Shaping a minibinder against the ATP synthase epsilon chain

A phenylalanine sits on a loop of the ATP synthase epsilon chain from Buchnera aphidicola, beside strands that offer greasy side chains and a glutamate. A 72-residue minibinder faces this site with two helices.

Target sequence: MNNNKVYSLNVVSFEKIIFNDFVKKIQVSGSEGELGIYPGHLQLLSLIKPGPLLILDDHDYQHVIYISGGIIEVQPTVVSILADTAIRGLDLDLNVVLDKKLKLENKISNVDCIDRNDVIQQLSCELAKLRVIEMFKNQYIKKNN

Starting binder: MSDEERRERAEMRAFLQQKRARSLFMIEVNGRLAEEARRAGDAELEARSRRNVFLYKVQLEFAERFLANLAQ

Co-folded model of the target and the binder:
């Protein structure tokens, strides 16, 4: 039975070590779609797109972390994520994210938008933060009910 | 190797090289700050600066390991 197997996960950003513990599985946004990493997963080195990092830890707690981008390395017993920015769902401010999203949407609507690809990338990051906030709130609501 | 795969690996290499360079820089800056804090008797600043050196060394190790993996 492999449902109790774990591996070590390290999540590191420029500012700090965000997560360092044993986990049962994670899900992260890969270059071609969502990647689910379970014990025994093939070795892999891949880019991470803006999106949620979902973690089921050894105690069956779920963690939700926003990742702005980075690289994941999968080894037999250790998975390492080196990220640009990693923010726990707990630490994201919905009003700040919504305000920036609105400003970016207004920029795209402007007929004179010169840096459209850059604005689209920034909007993708804010949308990823919204997904993380929603996932965190749903987990919190279920556990407290 | 496809063109998309080649582009992804180049992007990963550029990201890792930038991380490596910044980690080396921050190790030096925080190492000097720790020594200055030690000489001044500022134990809190010294401890914080040495913890930062440790953290940037961890990032450096990951960046270098990932670069070696990518070179295969």
């Amino acid at each position: 039975m492999n449902n109790n197997k774990v591996y070590s996960l390290n999540v590191v950003s420029f500012e700090k070590i965000i997560f360092n513990d044993f986990v049962k599985k994670i899900q992260v946004s890969g270059s071609e779609g969502e990647l689910g990493i379970y014990p025994g997963h093939l070795q892999l080195l891949s880019l991470i797109k803006p999106g949620p990092l979902l973690i089921l830890d050894d105690h069956d707690y779920q963690h939700v972390i926003y990742i702005s981008g980075g690289i994941i390395e999968v080894q037999p017993t250790v998975v390492s994520i080196l990220a640009d920015t990693a923010i726990r769902g707990l630490d994201l401010d919905l009003n700040v994210v919504l305000d920036k999203k609105l400003k970016l949407e207004n920029k795209i609507s402007n007929v004179d938008c010169i840096d459209r690809n850059d604005v689209i990338q920034q909007l993708s990051c804010e949308l990823a933060k919204l997904r993380v906030i929603e996932m965190f709130k749903n987990q919190y609501i279920k556990k407290n009910n | 190797m496809s063109d998309e795969e080649r582009r992804e690996r180049a992007e990963m290499r550029a990201f890792l090289q930038q991380k490596r360079a910044r980690s080396l820089f921050m190790i030096e800056v925080n190492g000097r700050l720790a020594e200055e804090a030690r000489r001044a008797g500022d134990a809190e600043l010294e401890a914080r600066s040495r913890r930062n050196v440790f953290l940037y060394k961890v990032q450096l190790e990951f960046a270098e390991r990932f670069l070696a993996n990518l070179a295969q």

All structures and binding changes here are computed predictions, and none has been checked by experiment. Each trial makes substitutions in the binder's current lead, initially the starting design, and is judged against that lead.

1. Q: Binder Phe54, on helix 2, has no stable contact with the target. What does Phe54Tyr do to target engagement? A: Probably nothing much. The tyrosine only grazes target Ile17, so its hydroxyl seems to have little to work with. The current lead stays.

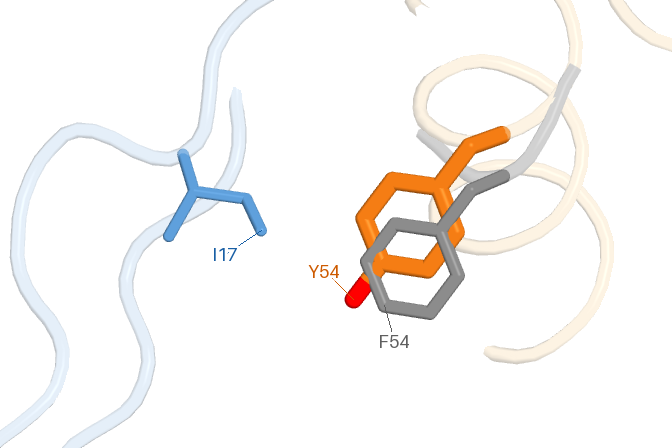
Phe54Tyr beside target Ile17, with the old side chain gray, the new one orange and target residues blue. Here and below, any dashes link polar atoms that lie close in one sampled model; the text goes by what most predictions agree on, which may be fewer bonds.

2. Q: Binder Glu11, on helix 1, rests against target Leu47. Does binding get better or worse with Glu11Gln? A: Most likely neither. Glutamine keeps that contact, suggesting that the charge is dispensable. Binder Lys19 leaves target Phe14 and binder Gln59 loses its hydrogen bond to the target's Ser13 backbone, at no evident cost. The substitution is not kept.

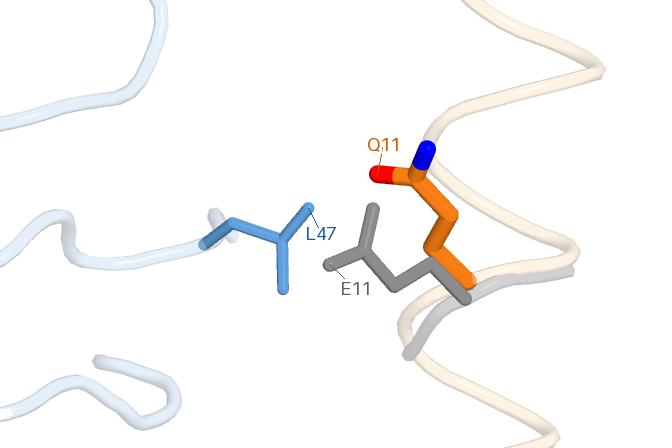
Glu11Gln with target Leu47.

3. Q: Binder Arg65, on helix 2, forms a salt bridge with target Glu73 and a hydrogen bond with Ser80. Is Arg65His worth pursuing? A: No, it is predicted to bind worse. Histidine touches Glu73 and hydrogen-bonds to it, but the salt bridge and the Ser80 bond are gone. A shorter, mostly neutral side chain is probably a poor replacement here.

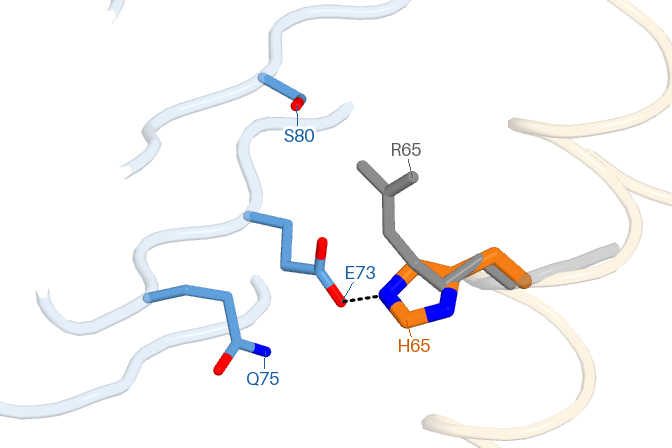
Arg65His with target Glu73, Gln75 and Ser80.

4. Q: Binder Ala63, on helix 2, just brushes target Leu82. True or false: Ala63Val strengthens binding. A: False; predicted binding is essentially unchanged, and the current lead stands. Valine's contact with Leu82 is equally faint, so the extra hydrophobic bulk appears to fit without adding useful packing.

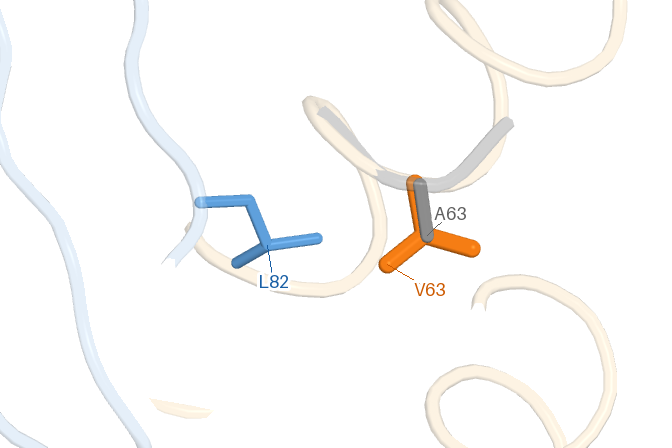
Ala63Val with target Leu82.

5. Q: Binder Arg22, on helix 1, lies against target Phe14, while binder Phe66, on helix 2, sits among target Leu45, Ile71, Glu73 and Ser80. Does Arg22Val+Phe66Ile favour or disfavour binding? A: It is predicted to disfavour binding and is dropped. Val22 hardly reaches Phe14, and Ile66 retains only Leu45 and Glu73. Binder Arg65 loses target Ser80, binder Asn69 loses target Leu45 and Glu73, and binder Glu8 approaches the like-charged target Glu32. Either smaller side chain could be responsible.

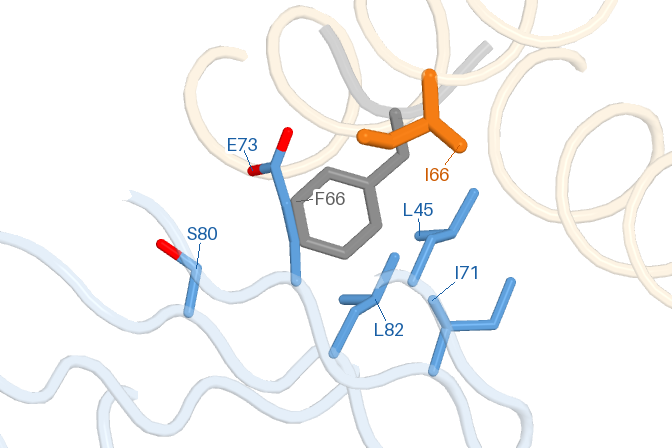
Phe66Ile with target Leu45, Ile71, Glu73, Ser80 and Leu82.

6. Q: Binder Leu55, on helix 2, leans on target Ile17. Predict the consequence of Leu55Gly. A: Probably no change in engagement, so the current lead remains. Glycine gives up Ile17 and only skims target Glu15, while binder Lys19 leaves target Phe14. The leucine's packing apparently contributes little.

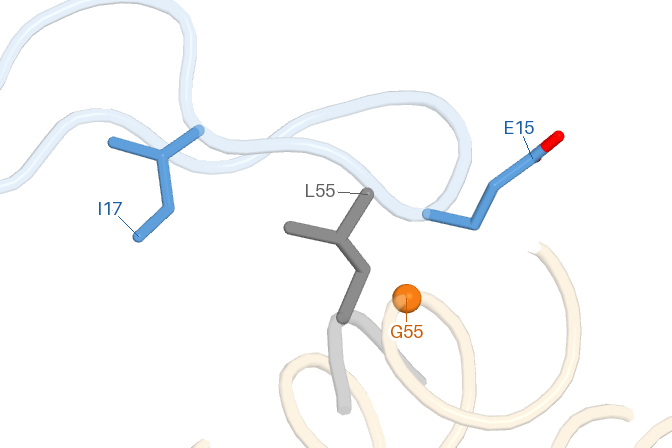
Leu55Gly with target Glu15 and Ile17.

7. Q: Binder Gln59, on helix 2, touches target Phe14 and hydrogen-bonds to the backbone of Ser13 and Phe14. Is binding better or worse with Gln59Ser? A: Most likely neither, and it is not adopted. Serine loses those bonds and makes only glancing contact with target Ile71 and Leu82. The contacts do not explain why this costs so little.

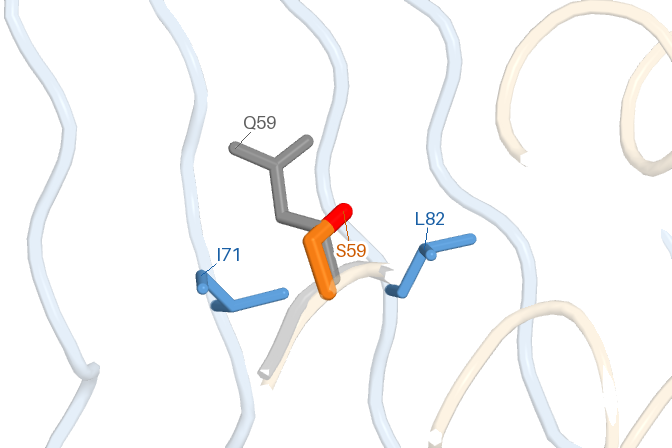
Gln59Ser with target Ile71 and Leu82, the old binder overlaid on the new pose.

8. Q: Binder Glu11 lies against target Leu47. Is the charge reversal Glu11Arg worth pursuing? A: Not for binding, which is predicted to be unchanged. Arginine also rests on Leu47. Glutamate, glutamine and arginine all serve, suggesting that the contact uses the carbon stretch they share, whatever the charge at the tip.

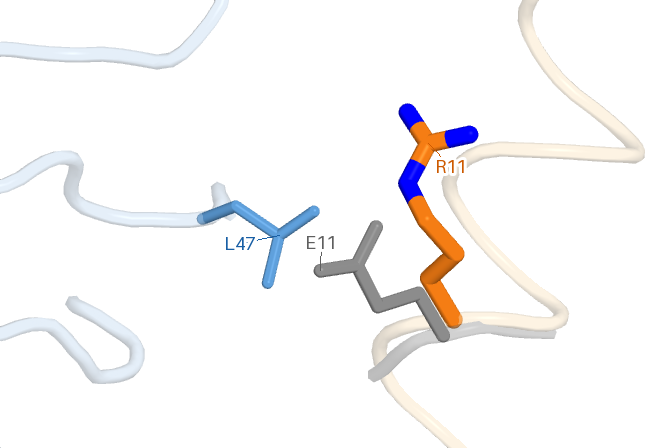
Glu11Arg with target Leu47.

9. Q: Binder Phe66 nestles among target Leu45, Ile71, Glu73 and Ser80. True or false: Phe66His strengthens binding. A: False; predicted binding gets weaker, and the variant is set aside. The binder adopts a different pose, with His66 against target Ser13 and Phe14. A smaller, polar ring probably cannot hold the partly greasy patch that phenylalanine covers.

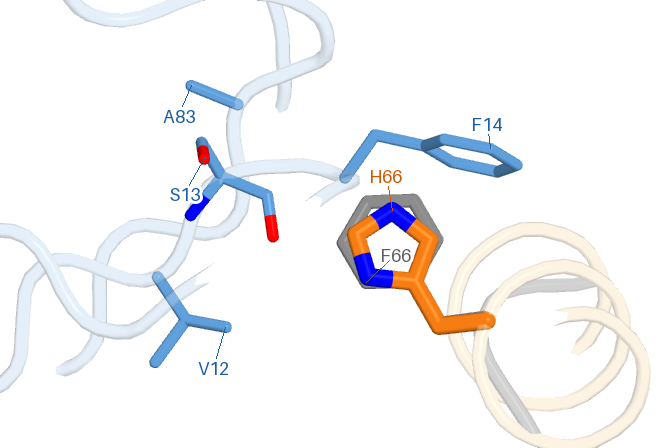
Phe66His with target Val12, Ser13, Phe14 and Ala83, the old binder overlaid on the new pose.

10. Q: Binder Ala63 lies at the edge of contact with target Leu82. Does Ala63Thr favour or disfavour binding? A: It strongly disfavours predicted binding and is discarded. No reliable bound arrangement emerges, so there are no contacts to read. Since the similarly shaped valine is tolerated, the trouble may be a polar hydroxyl in hydrophobic surroundings.

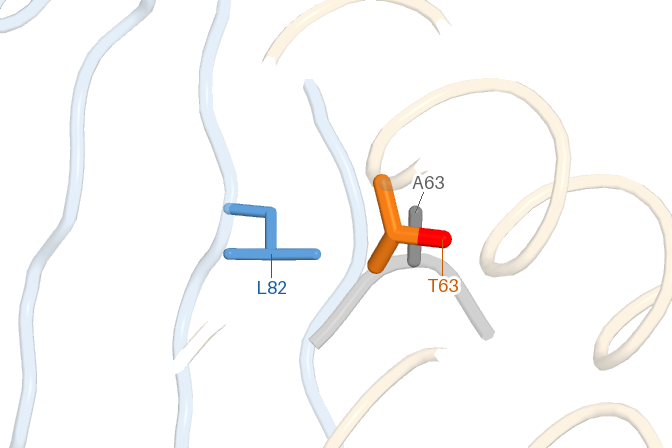
Ala63Thr with target Leu82.

11. Q: Binder Ser23, on helix 1, makes no lasting target contact. What does Ser23Ala do to engagement? A: It probably strengthens it, and this variant becomes the current lead. Alanine makes no lasting contact either, and binder Lys19 leaves target Phe14, so the contacts do not explain the gain. Alanine suits helices better than serine and may steady the binder's fold.

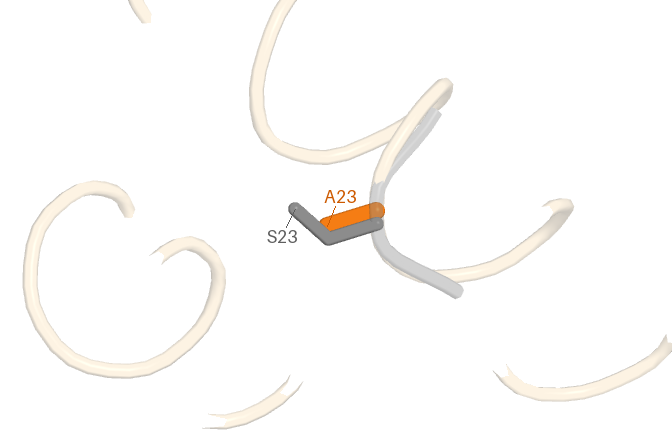
Ser23Ala, with no target residue near enough to be drawn.

12. Q: Binder Arg22 rests on target Phe14, and binder Leu55 on target Ile17. Does binding get better or worse with Arg22Phe+Leu55Lys? A: Worse, most likely, so neither is kept. Phe22 still meets Phe14, Lys55 trades Ile17 for a hydrogen bond to the target's Glu15 backbone, and binder Lys19 regains Phe14. These plausible contacts do not account for the decline, and neither substitution can be singled out.

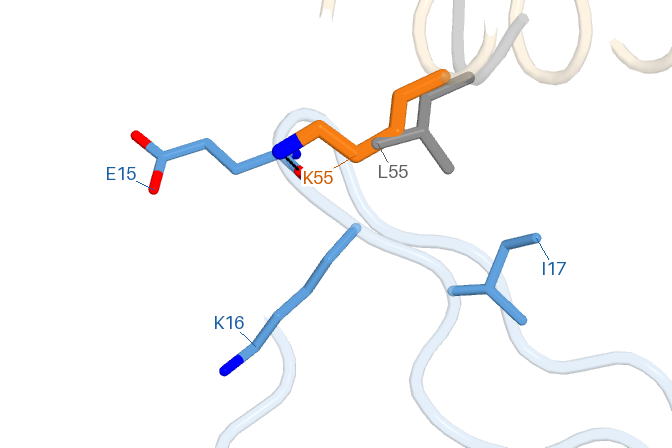
Leu55Lys with target Glu15, Lys16 and Ile17.

13. Q: On helix 2, binder Tyr56 touches target Phe14, while binder Gln59 touches target Val12 and Phe14 and hydrogen-bonds to the Ser13 and Phe14 backbone. Is Tyr56Thr+Gln59Arg worth pursuing? A: No, it is predicted to bind far worse. Thr56 loses contact with the target. Arg59 keeps glutamine's partners and adds target Glu15, but binder Lys19 and Phe62 lose target Leu82, and binder Leu55 loses target Ile17. The missing ring, the bulkier arginine or both may unsettle the packing.

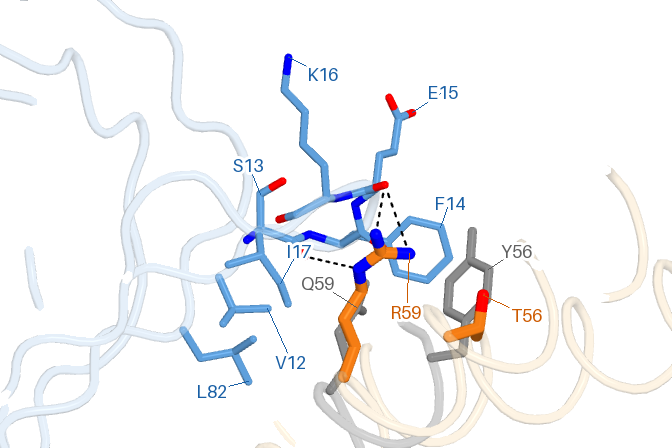
Tyr56Thr+Gln59Arg with target Val12 through Ile17 and Leu82.

14. Q: Binder Arg65 pairs with target Glu73 and hydrogen-bonds to Ser80. True or false: Arg65Asn strengthens binding. A: False; binding is expected to weaken, and arginine stays. The pose changes, leaving Asn65 in faint contact with target Phe14. Together with the histidine result, this suggests that the position needs reach and positive charge.

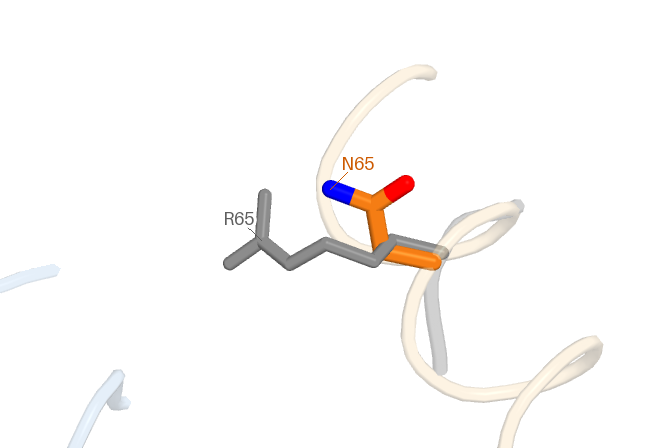
Arg65Asn, with the old binder overlaid on the new pose and no target residue near enough to be drawn.

15. Q: Binder Phe62, on helix 2, covers target Asn10, Val12, Ser80, Ile81 and Leu82. Does Phe62Met favour or disfavour binding? A: It is predicted to favour binding, and joins Ser23Ala in the current lead. Methionine keeps Val12, Ser80 and Leu82, though not Asn10 or Ile81 in this model. A flexible hydrophobic chain may fit the strand surface better than a rigid ring.

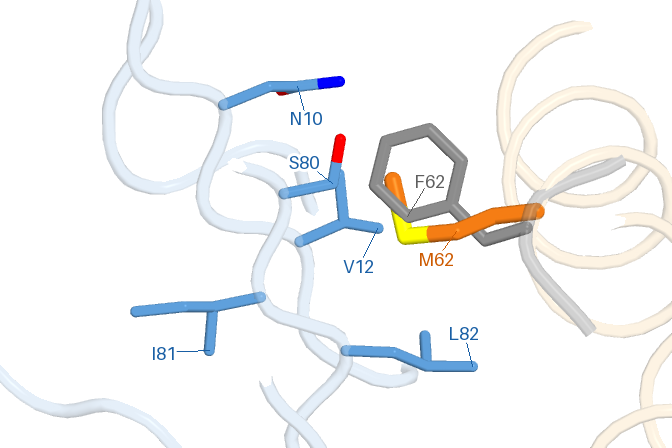
Phe62Met with target Asn10, Val12, Ser80, Ile81 and Leu82.

16. Q: Binder Phe15, on helix 1, contacts target Gly70, Ile71, Leu82 and Asp84, while binder Phe54 has no stable partner. Predict the consequence of Phe15Leu+Phe54Tyr. A: Probably stronger engagement, and both enter the current lead. Leu15 touches only target Ile71, Tyr54 grazes target Ile17, and binder Leu55 shifts from Ile17 to target Glu15. Phe54Tyr alone made no difference earlier, which hints that the smaller leucine fits better, although Phe15Leu is not tested by itself.

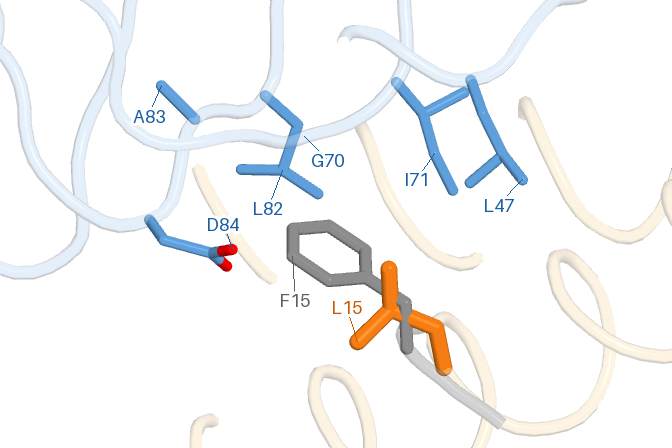
Phe15Leu with target Leu47, Gly70, Ile71, Leu82, Ala83 and Asp84.

17. Q: Binder Leu15 rests on target Ile71, and binder Leu55 on target Glu15 and Lys16. Is binding better or worse with Leu15Met+Leu55Thr? A: Worse, most likely, so both leucines stay. Met15 swaps Ile71 for target Leu47, Thr55 keeps only Lys16, and binder Met62 loses the contact it has with target Ile81 in the current lead. Leaving Ile71 may be costly, but the two substitutions cannot be separated.

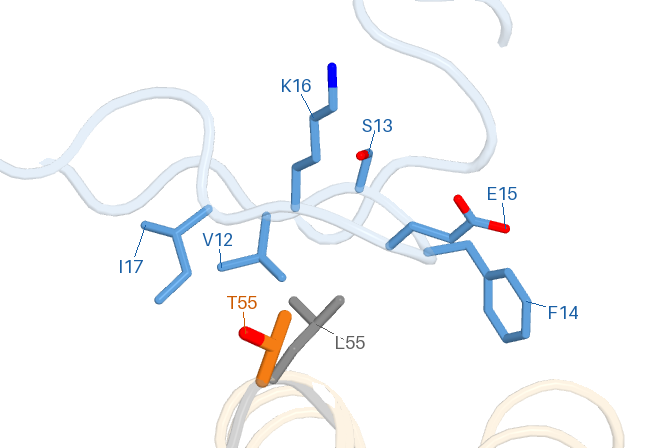
Leu55Thr with target Val12 through Ile17.

18. Q: Binder Arg22 lies against target Phe14. Is Arg22Ala worth pursuing? A: No, it is expected to bind worse. Alanine still touches Phe14, while binder Leu55 gains target Ile17 and binder Met62 loses target Ile81. Arginine may offer the ring both a long chain and a positive charge, a combination that alanine, valine and phenylalanine all lack.

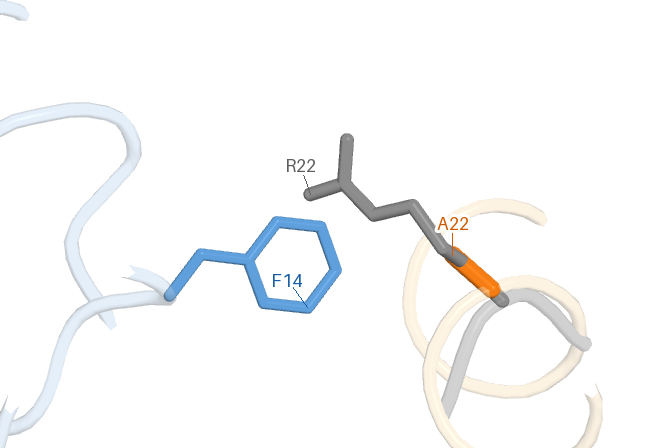
Arg22Ala with target Phe14.

19. Q: Binder Met12, on helix 1, sits among target Leu45, Ser46, Leu47 and Ile71. True or false: Met12Ile strengthens binding. A: False; predicted binding is essentially unchanged, and methionine stays. Isoleucine reaches the same residues, so this patch seems to accept either hydrophobic shape.

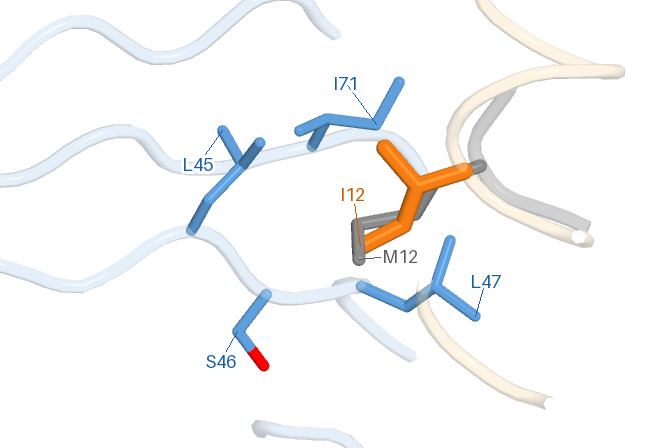
Met12Ile with target Leu45, Ser46, Leu47 and Ile71.

The best design is the lead from trial 16, carrying Phe15Leu+Ser23Ala+Phe54Tyr+Phe62Met. It is predicted to bind far better than the starting design, with a confidently modelled interface.

Final binder: MSDEERRERAEMRALLQQKRARALFMIEVNGRLAEEARRAGDAELEARSRRNVYLYKVQLEMAERFLANLAQ

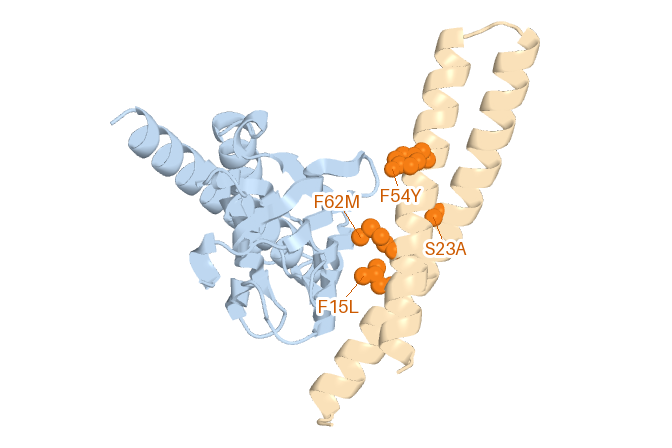
The final complex, with the target pale blue, the binder pale orange and the side chains that differ from the start as orange spheres.

What does this target want? The predictions favour hydrophobic cover over its strands. On the binder, that means phenylalanine at 66 against target Leu45, Ile71 and Leu82, methionine at 62 over target Val12 and Leu82, and methionine or isoleucine at 12 beside target Leu45 and Leu47. Leucine at 15, on target Ile71, belongs to an improving pair.

They also favour arginine at two binder positions: 65, reaching target Glu73 and Ser80, and 22, against target Phe14. Binder Met26, Tyr56 and Gln59 surround that same ring. Other modelled links, not varied here, include hydrogen bonds from binder Glu8 to target Ser31 and the Leu47 backbone, one from binder Asn69 to target Glu73, and a salt bridge from binder Lys19 to target Asp84. Away from the contact surface, alanine is preferred to serine at binder position 23.

The predictions argue against shorter, neutral residues at binder position 65, histidine at 66, alanine at 22, and especially threonine at 63 or the combination Tyr56Thr+Gln59Arg. Binder positions 11, 54, 55 and 59 tolerate the single substitutions tried. Fit appears to matter more than how many residues a side chain touches.